A glutamate sits on a helix of the target, a DUF433 domain-containing protein from an Acidobacteriota bacterium, with other acidic side chains on one side and a small hydrophobic patch on the other. The binder is a nanobody of 124 residues. Every structure here is predicted, and every verdict on binding is computed from those models rather than measured.

Target sequence: MTLSDIPGGLQEWFEQTPDVLQGKLRIRGSRISVEQVLELVESGVSPSQIVESFPTINLPAISAVERLAASCGLRMLWFGARLRE

Starting nanobody: DVQLVESGGGLVQPGGSLRLSCAYSGSGSYIDNIDWYRQAPGKERELVAGIYISRYSYADSTNYADSVKGRFTISRDSAKNTVYLQMNSLKPEDTAVYYCNANAVSDKRLYKYWGQGTQVTVSS

Backbone model:
């Protein structure tokens, strides 16, 4: 799972470096992974509450995460599709 | 409700080591992440290290402030419901009250919890 696999219009919202979060895909300029956001959304936490708790991210970034998850479809194994079996 | 209990602070010489513990407990909540913050006198509270606890992944994800990378290590013992901060090569600049912070989900709401803090003093 790499930054280059992301649809072109979404890549600018994300970054990935080996020394942060063990190289997990994260919202650019933050220490918050795409995975963390998706797990919170799945738990029913609103985007507004997420931003309140993590001030390095904003509502457009959460929207970008949600659009990324939607574009992955059946490949949600990157994020939400890893629900415990 | 989530409860956080810090321990392990103390007085140490420069170059020494300490291990802080943050025991977390609570029913009906899922812990999203646990962070260590610190606050030196006259300064704002700052993030030191964080650990994200995925419900689905085996490996926890960690991050560190630039000032502590390579010297501090955050880890978790899930069997003991405890997060540790191993602090090596301590400097006088590391002197602060260290706080454990958790974000937890309950009833589709995200809540923040703070411990009471533990003092770390590195003698100059």
């Amino acid at each position: 799972m790499t930054l280059s696999d992301i649809p072109g219009g979404l890549q600018e919202w994300f970054e990935q470096t080996p020394d942060v979060l063990q190289g997990k895909l994260r919202i650019r300029g933050s220490r918050i992974s795409v995975e963390q956001v998706l797990e919170l959304v799945e738990s029913g936490v609103s985007p507004s509450q997420i931003v309140e708790s993590f001030p390095t991210i904003n509502l457009p970034a959460i929207s970008a995460v949600e659009r990324l998850a939607a574009s992955c479809g059946l490949r949600m194994l990157w994020f939400g599709a890893r629900l415990r079996e | 409700d989530v409860q956080l209990v810090e321990s392990g602070g103390g007085l140490v010489q420069p170059g020494g080591s300490l291990r802080l513990s943050c025991a977390y407990s609570g029913s009906g909540s899922y812990i999203d992440n646990i962070d260590w913050y610190r606050q030196a006198p006259g300064k704002e509270r700052e993030l030191v290290a964080g650990i994200y606890i995925s419900r689905y992944s085996y490996a926890d994800s960690t991050n560190y402030a630039d000032s502590v990378k390579g010297r501090f290590t955050i880890s978790r013992d899930s069997a003991k419901n405890t997060v540790y901060l191993q602090m090596n090569s301590l400097k006088p600049e590391d002197t602060a009250v260290y706080y454990c912070n958790a974000n937890a989900v309950s009833d589709k709401r995200l809540y923040k919890y703070w411990g009471q803090g533990t003092q770390v003093t590195v003698s100059s």

Numbering is sequential along each chain, not by an antibody scheme, and the glutamate is target Glu39. Each round makes substitutions in the parent, the best binder so far.

Round 1 makes p.Tyr30Glu in CDR1, where the tyrosine grazes target Glu39 and Ser43. With this substitution applied, predicted binding is greatly reduced. No reliable pose emerges, plausibly because the new carboxylate is repelled by target Glu39.

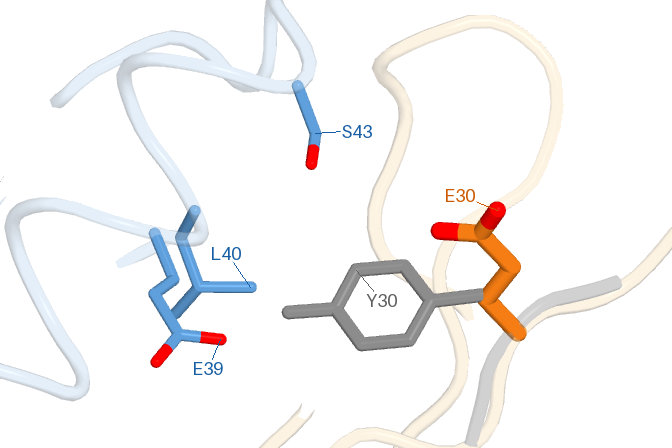
The p.Tyr30Glu variant is laid onto the parent's pose near target Glu39, Leu40 and Ser43, with the old side chain gray, the new one orange and target residues blue. Each close-up shows one of several predicted models, with close polar atoms joined by dashes; some don't hold up in repeat predictions, and the text doesn't count them.

Round 2 pairs p.Arg55Asn with p.Ser57Arg in CDR2. Arg55 forms a salt bridge with target Glu42 and hydrogen bonds to Ser43 and, through its backbone, Glu39; Ser57 brushes target Lys24 and Glu35. Set against the parent, the pair is predicted to be far worse. The binder cannot be placed with confidence. Losing the salt bridge or bringing arginine near a lysine could be responsible.

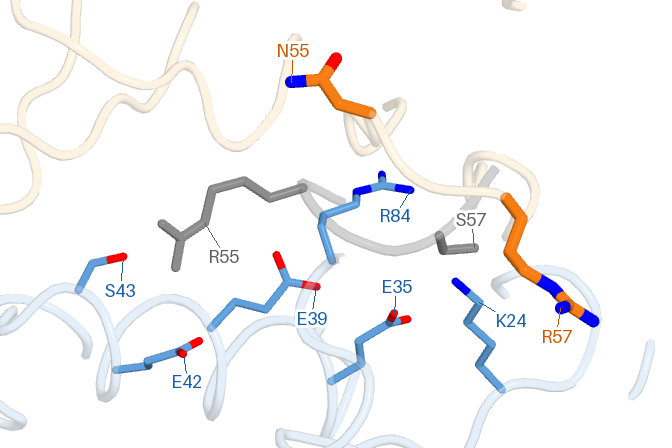
The p.Arg55Asn and p.Ser57Arg variant is overlaid on the parent's pose near target Lys24, Glu35 and Glu42.

Round 3 combines p.Tyr30Arg, p.Asp32His and p.Arg55Phe. Binder Tyr30 and Arg55 sit as before, while Asp32 in CDR1 hydrogen bonds to target Gln36 and rests against Leu40. Assessed in the model, this binder outperforms the parent and replaces it. Arg30 makes a salt bridge with target Glu39 and a hydrogen bond to Ser43. His32 lies against target Gln36, Glu39, Leu40 and Phe54, and Phe55 covers target Glu39. A more positive CDR1 probably suits the acidic helix, though the credit cannot be divided here.

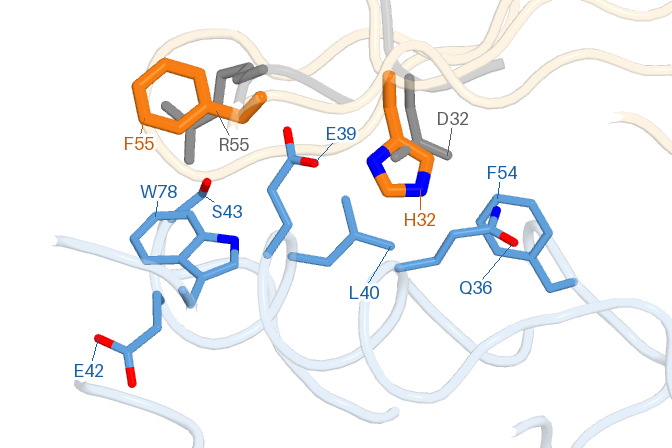
Substitutions p.Asp32His and p.Arg55Phe appear with target Gln36, Glu39, Leu40 and Glu42.

Round 4 makes p.Lys108Ser in CDR3, where the lysine leans on target Gly44. In this variant, the modelled hold on the target is essentially unchanged, and the parent stays. Serine keeps that contact and adds a hydrogen bond to the backbone of target Ser43, which may merely replace one with water.

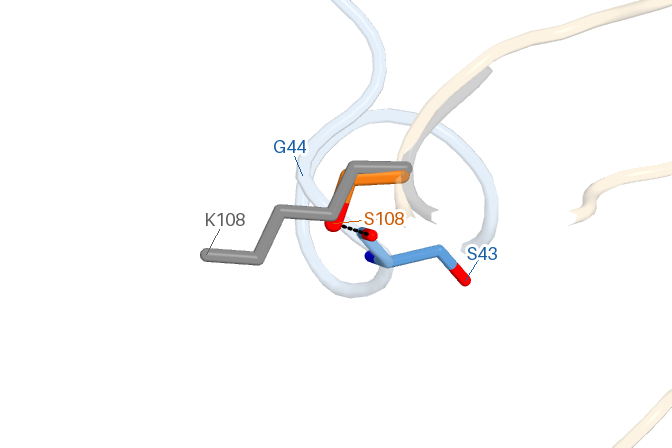
Substitution p.Lys108Ser appears beside target Ser43 and Gly44.

Round 5 makes p.His32Gln, replacing the ring that meets target Gln36, Glu39, Leu40 and Phe54. Should the binder carry it, affinity is expected to fall. Glutamine hydrogen bonds to target Gln36 and still touches Leu40, but no longer Glu39 or Phe54. The ring's broader coverage seems worth more than the added bonds.

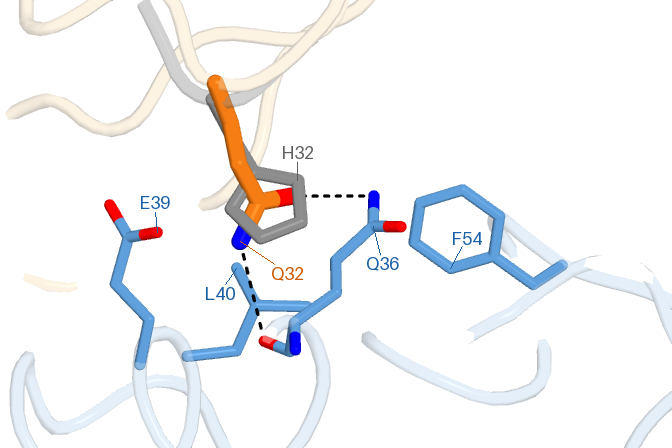
Target Gln36, Glu39, Leu40 and Phe54 surround p.His32Gln.

Round 6 joins p.Tyr56Leu in CDR2 with p.Lys108Pro. In this parent, Tyr56 rests on target Trp78 and Phe79, and Lys108 on target Gly44. Versus the parent, predicted binding is far weaker. No dependable pose is found; lost aromatic packing and a proline-constrained CDR3 are both possible causes.

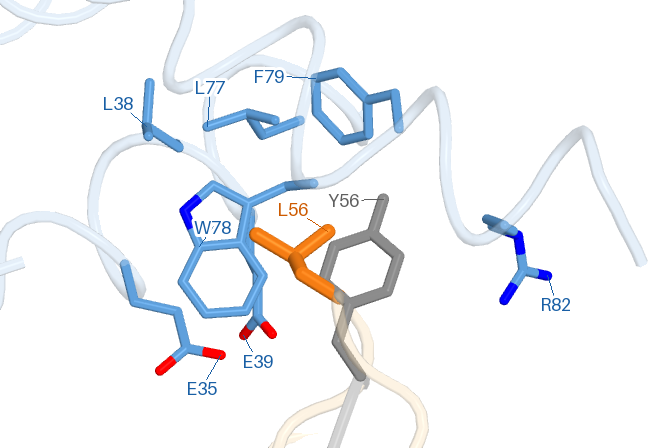
Substitution p.Tyr56Leu is shown with target Glu39, Trp78 and Phe79.

Round 7 makes p.Leu110Val in CDR3, where the leucine contacts target Leu40, Val45 and Ser53. With valine in place, predicted binding is roughly maintained, and the parent keeps its leucine. The shorter side chain loses target Leu40 but retains Val45 and Ser53, which apparently suffices.

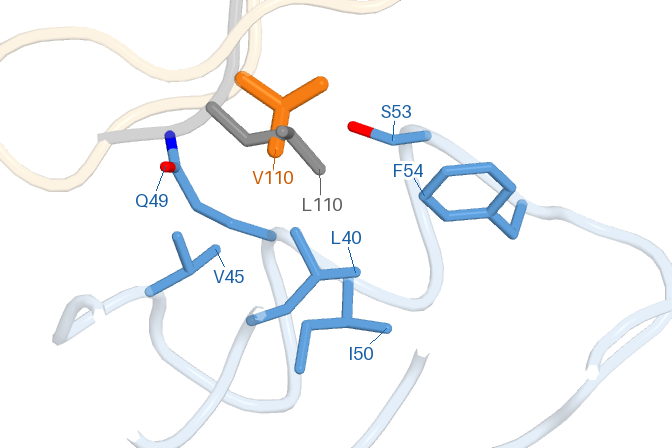
Target Leu40, Val45 and Ser53 are drawn around p.Leu110Val.

Round 8 makes p.Arg30Gln, replacing the partner of target Glu39 and Ser43. Measured only by prediction against the parent, the variant is worse. Glutamine finds no lasting contact. This isolated change suggests that arginine's charge and reach both matter, and that polarity alone is not enough.

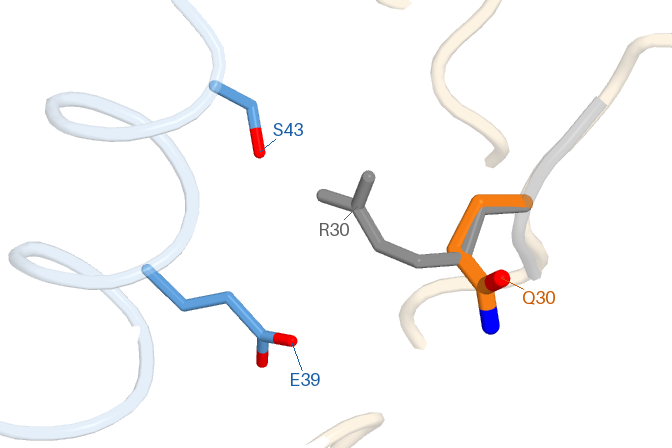
Substitution p.Arg30Gln appears beside target Glu39 and Ser43.

Round 9 couples p.Tyr58Gly in CDR2 with p.Asn103Met in CDR3. Tyr58 has no stable contact, and Asn103 only skims target Ser53 and Phe54. On computed assessment, the binder outperforms the parent, and both substitutions carry forward. Met103 settles against target Ser53 and Phe54, Gly58 makes no steady contact, and binder His32 gains a hydrogen bond to target Glu39. Flexible, nonpolar methionine suits an aromatic neighbor, although the glycine could also help by loosening its loop.

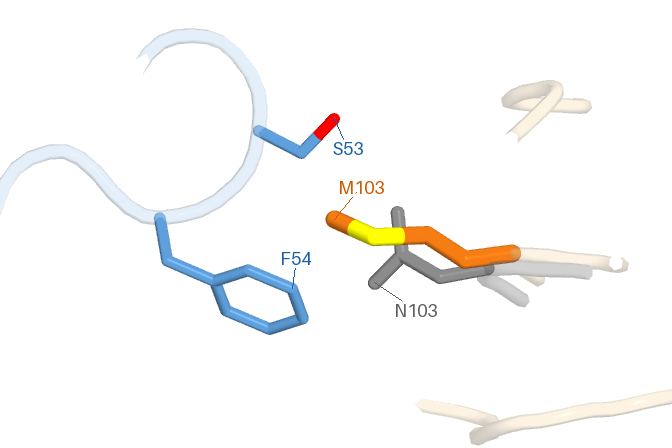
Substitution p.Asn103Met is shown with target Ser53 and Phe54.

Round 10 makes p.Tyr52Ser and p.Phe55Arg in CDR2. Tyr52 lies along target Glu35, Gln36 and Glu39, hydrogen bonding to the last, which binder Phe55 also touches and bonds through its backbone. In this variant, the predicted hold is far weaker. Ser52 scarcely reaches target Gln36, and Arg55 scarcely reaches target Glu39. Removing both rings probably leaves the helix poorly covered.

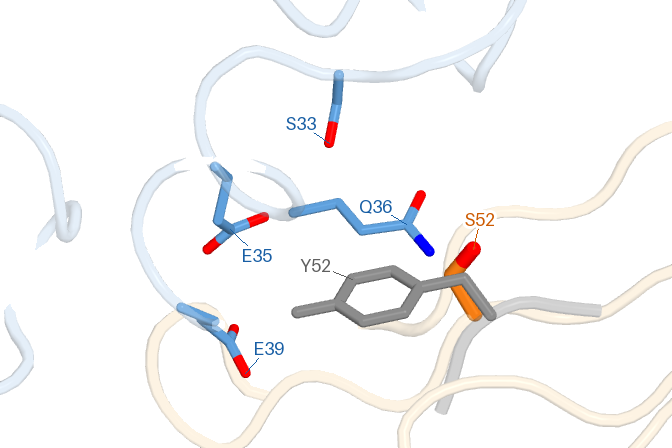
Target Glu35, Gln36 and Glu39 are drawn around p.Tyr52Ser.

Round 11 makes p.Lys108Arg at the contact with target Gly44. Should the binder carry it, affinity is expected to hold about steady, so the lysine stays. Arginine makes the same contact, consistent with a position that asks little of its side chain.

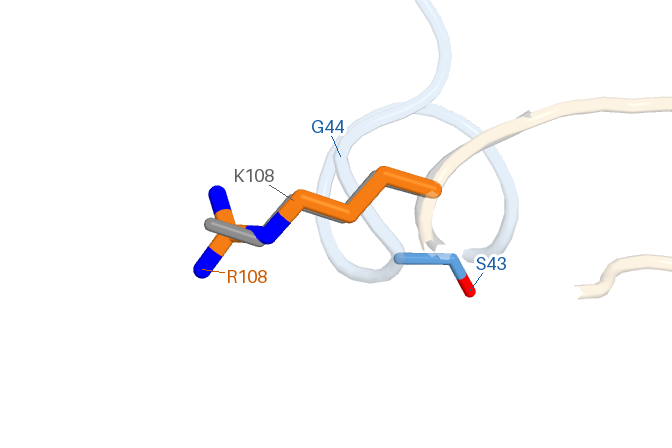
Substitution p.Lys108Arg appears beside target Ser43 and Gly44.

Round 12 combines p.Tyr52Trp with p.Lys108Ser, changing the ring on target Glu35, Gln36 and Glu39 and the lysine on Gly44. Versus the parent, modelled binding is far weaker. Trp52 still bonds to target Glu39 but shifts toward Leu40 and Phe54, while binder His32 loses its hydrogen bonds to target Gln36 and Glu39. Since the serine is tolerated in round 4, the likelier cause is the larger ring crowding its neighbor.

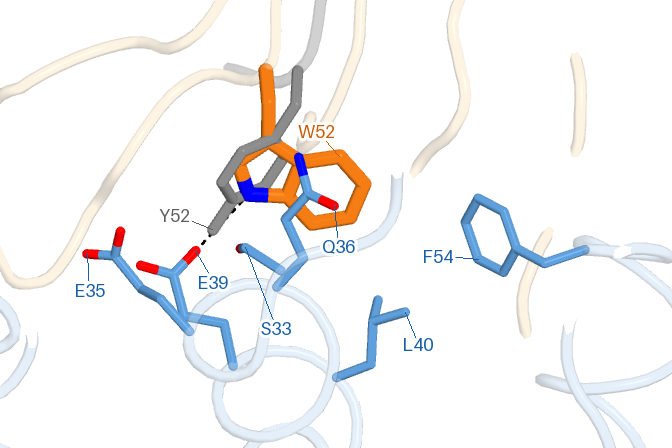
Substitution p.Tyr52Trp is shown with target Gln36, Glu39, Leu40 and Phe54.

Round 13 pairs p.Asn33Ser in CDR1 with p.Ser54Ile in CDR2. Asn33 lightly touches target Gln36 and Phe54, and binder Ser54 hydrogen bonds to target Glu35. With both applied, predicted binding is sharply reduced. Ser33 has no steady contact, Ile54 presses on target Glu35 and Gln36, and binder His32 again loses its hydrogen bonds. Covering a carboxylate with hydrocarbon in place of a hydroxyl may be costly, though neither change is tested alone.

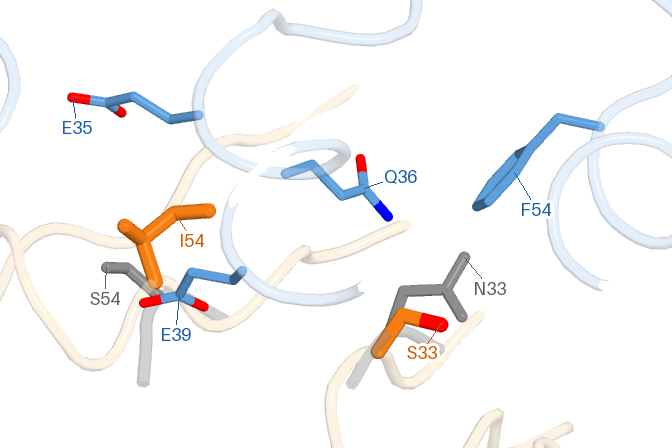
Substitutions p.Asn33Ser and p.Ser54Ile appear with target Glu35, Gln36 and Phe54.

Round 14 makes p.Tyr52Asn and p.Arg109Thr. The tyrosine spans target Glu35, Gln36 and Glu39, while Arg109 in CDR3 grazes target Val45 and Gln49. With the parent as reference, the prediction is far worse. Asn52 contacts only target Gln36, and Thr109 just brushes target Gln49. The lost tyrosine is the more probable cause, given how little the arginine touches.

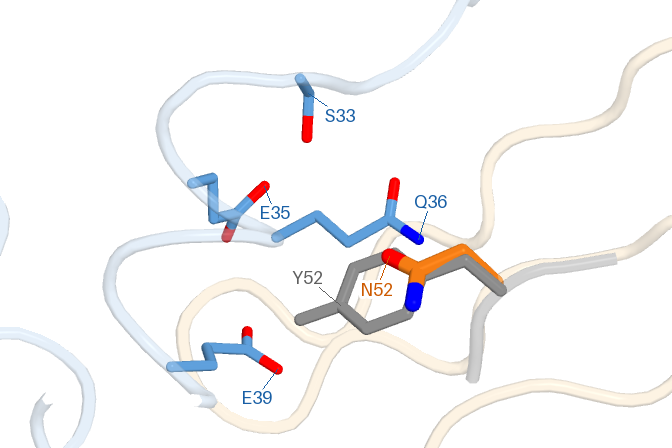
Target Glu35, Gln36 and Glu39 surround p.Tyr52Asn.

Round 15 makes p.Leu110Gln. The leucine now rests on target Leu40 and Val45, with a backbone hydrogen bond to Gln49. Assessed in the model, the binder falls far short of the parent. Glutamine gains a hydrogen bond to target Ser53 but leaves Leu40, and the hydrogen bonds of binder His32 disappear. Valine also leaves target Leu40, without penalty, so the trouble is probably a polar amide on a hydrophobic patch.

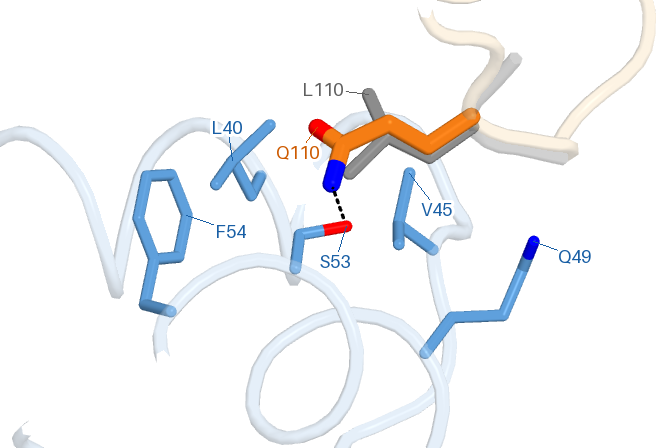
Substitution p.Leu110Gln is shown with target Leu40, Val45, Gln49 and Ser53.

Round 16 combines p.Tyr52Leu, p.Phe55Leu and p.Leu110Arg, replacing both rings at target Glu39 and the leucine on Leu40 and Val45. In this variant, the computed hold is far weaker. No trustworthy pose remains to explain it, though lost aromatic surface and a charge on the nonpolar patch would fit earlier rounds.

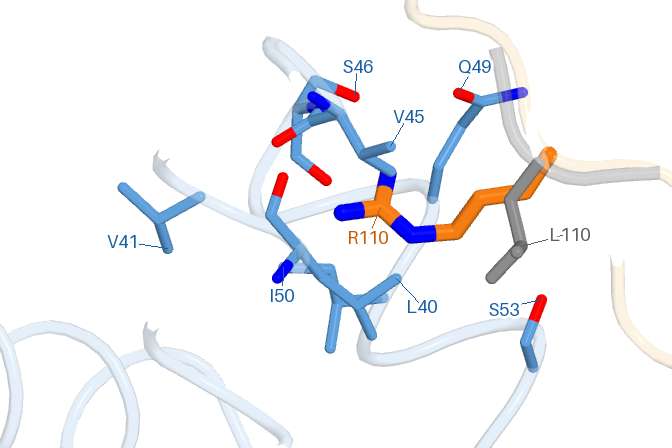
Substitution p.Leu110Arg is laid onto the parent's pose near target Leu40, Val45 and Gln49.

Round 17 makes p.Val105Ile in CDR3, where the valine touches target Val45. Should the binder carry it, affinity is expected to rise, and this variant becomes the parent. Isoleucine instead reaches target Glu39, Leu40 and Ser43, while binder Tyr56 gains packing and a backbone hydrogen bond at target Glu35. One extra carbon seems to improve the fit against the helix.

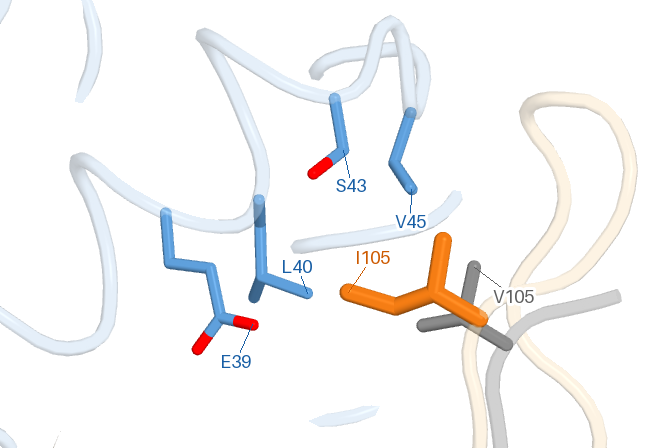
Target Glu39, Leu40, Ser43 and Val45 are drawn around p.Val105Ile.

Round 18 pairs p.Arg30Asn with p.Tyr56His. Arg30 engages target Glu39 and Ser43; Tyr56 now lies against target Glu35, Leu38, Glu39 and Ala81 and hydrogen bonds to Glu42. Versus the parent, predicted binding is weaker. Asn30 has no lasting contact, and His56 keeps only target Glu39 and Glu42. The missing salt bridge echoes round 8, and the smaller ring may add to the loss.

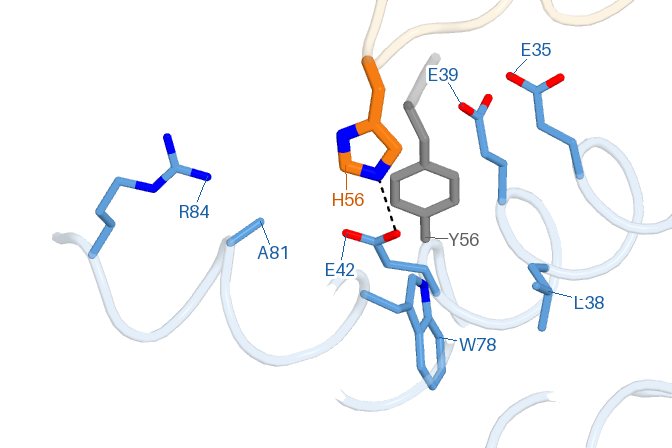
Substitution p.Tyr56His appears with target Glu35, Leu38, Glu39, Glu42 and Ala81.

Round 19 makes p.Tyr52Gly, p.Ser54Asp and p.Ile105Val. Tyr52 contacts target Glu35, Gln36 and Glu39, Ser54 bonds to target Glu35, and Ile105 meets target Glu39, Leu40 and Ser43. With all three applied, predicted binding is greatly reduced. The model settles on no clear pose. The missing ring, a carboxylate facing target Glu35 and the shorter valine could each contribute.

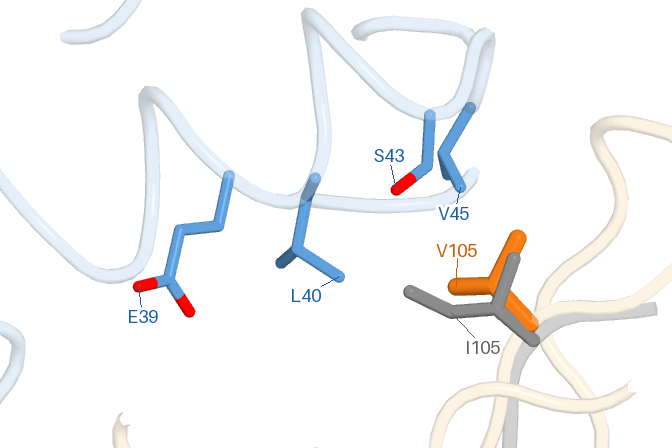
Substitution p.Ile105Val is overlaid on the parent's pose near target Glu39, Leu40, Ser43 and Val45.

The best design is that of round 17, carrying p.Tyr30Arg, p.Asp32His, p.Arg55Phe, p.Tyr58Gly, p.Asn103Met and p.Val105Ile. Its interface is modelled with confidence, and it is predicted to bind far better than the starting nanobody.

Final sequence: DVQLVESGGGLVQPGGSLRLSCAYSGSGSRIHNIDWYRQAPGKERELVAGIYISFYSGADSTNYADSVKGRFTISRDSAKNTVYLQMNSLKPEDTAVYYCNAMAISDKRLYKYWGQGTQVTVSS

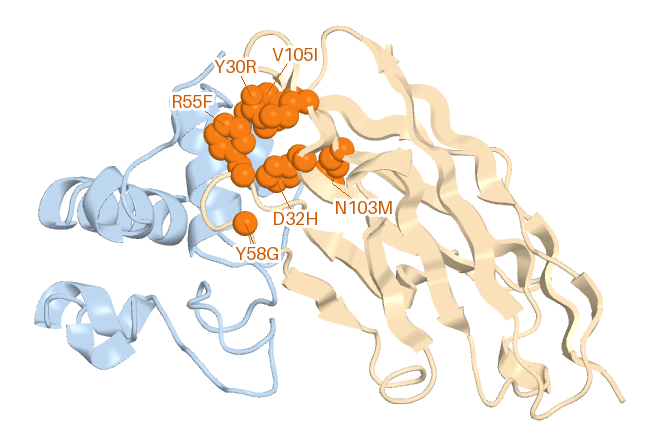
The whole final complex shows the target in pale blue and the binder in pale orange, with side chains that differ from the start as orange spheres.

The predictions favor a binder that surrounds target Glu39 with complementary charge and rings: arginine at position 30 for the salt bridge, histidine at 32, and tyrosine at 52. Every variant lacking that tyrosine fares far worse, although each carries other substitutions too. A small hydroxyl at binder position 54 and aromatic side chains at 55 and 56 complete the cover of the acidic helix, again on evidence from combined changes.

In CDR3, the predictions favor nonpolar side chains: isoleucine at 105, leucine or valine at 110, and probably methionine at 103, while 108 accepts lysine, arginine or serine. They argue against acidic residues facing the target's glutamates, a smaller or bulkier replacement for binder Tyr52, and polar groups on the patch formed by target Leu40 and Val45, even when those groups bring a new hydrogen bond.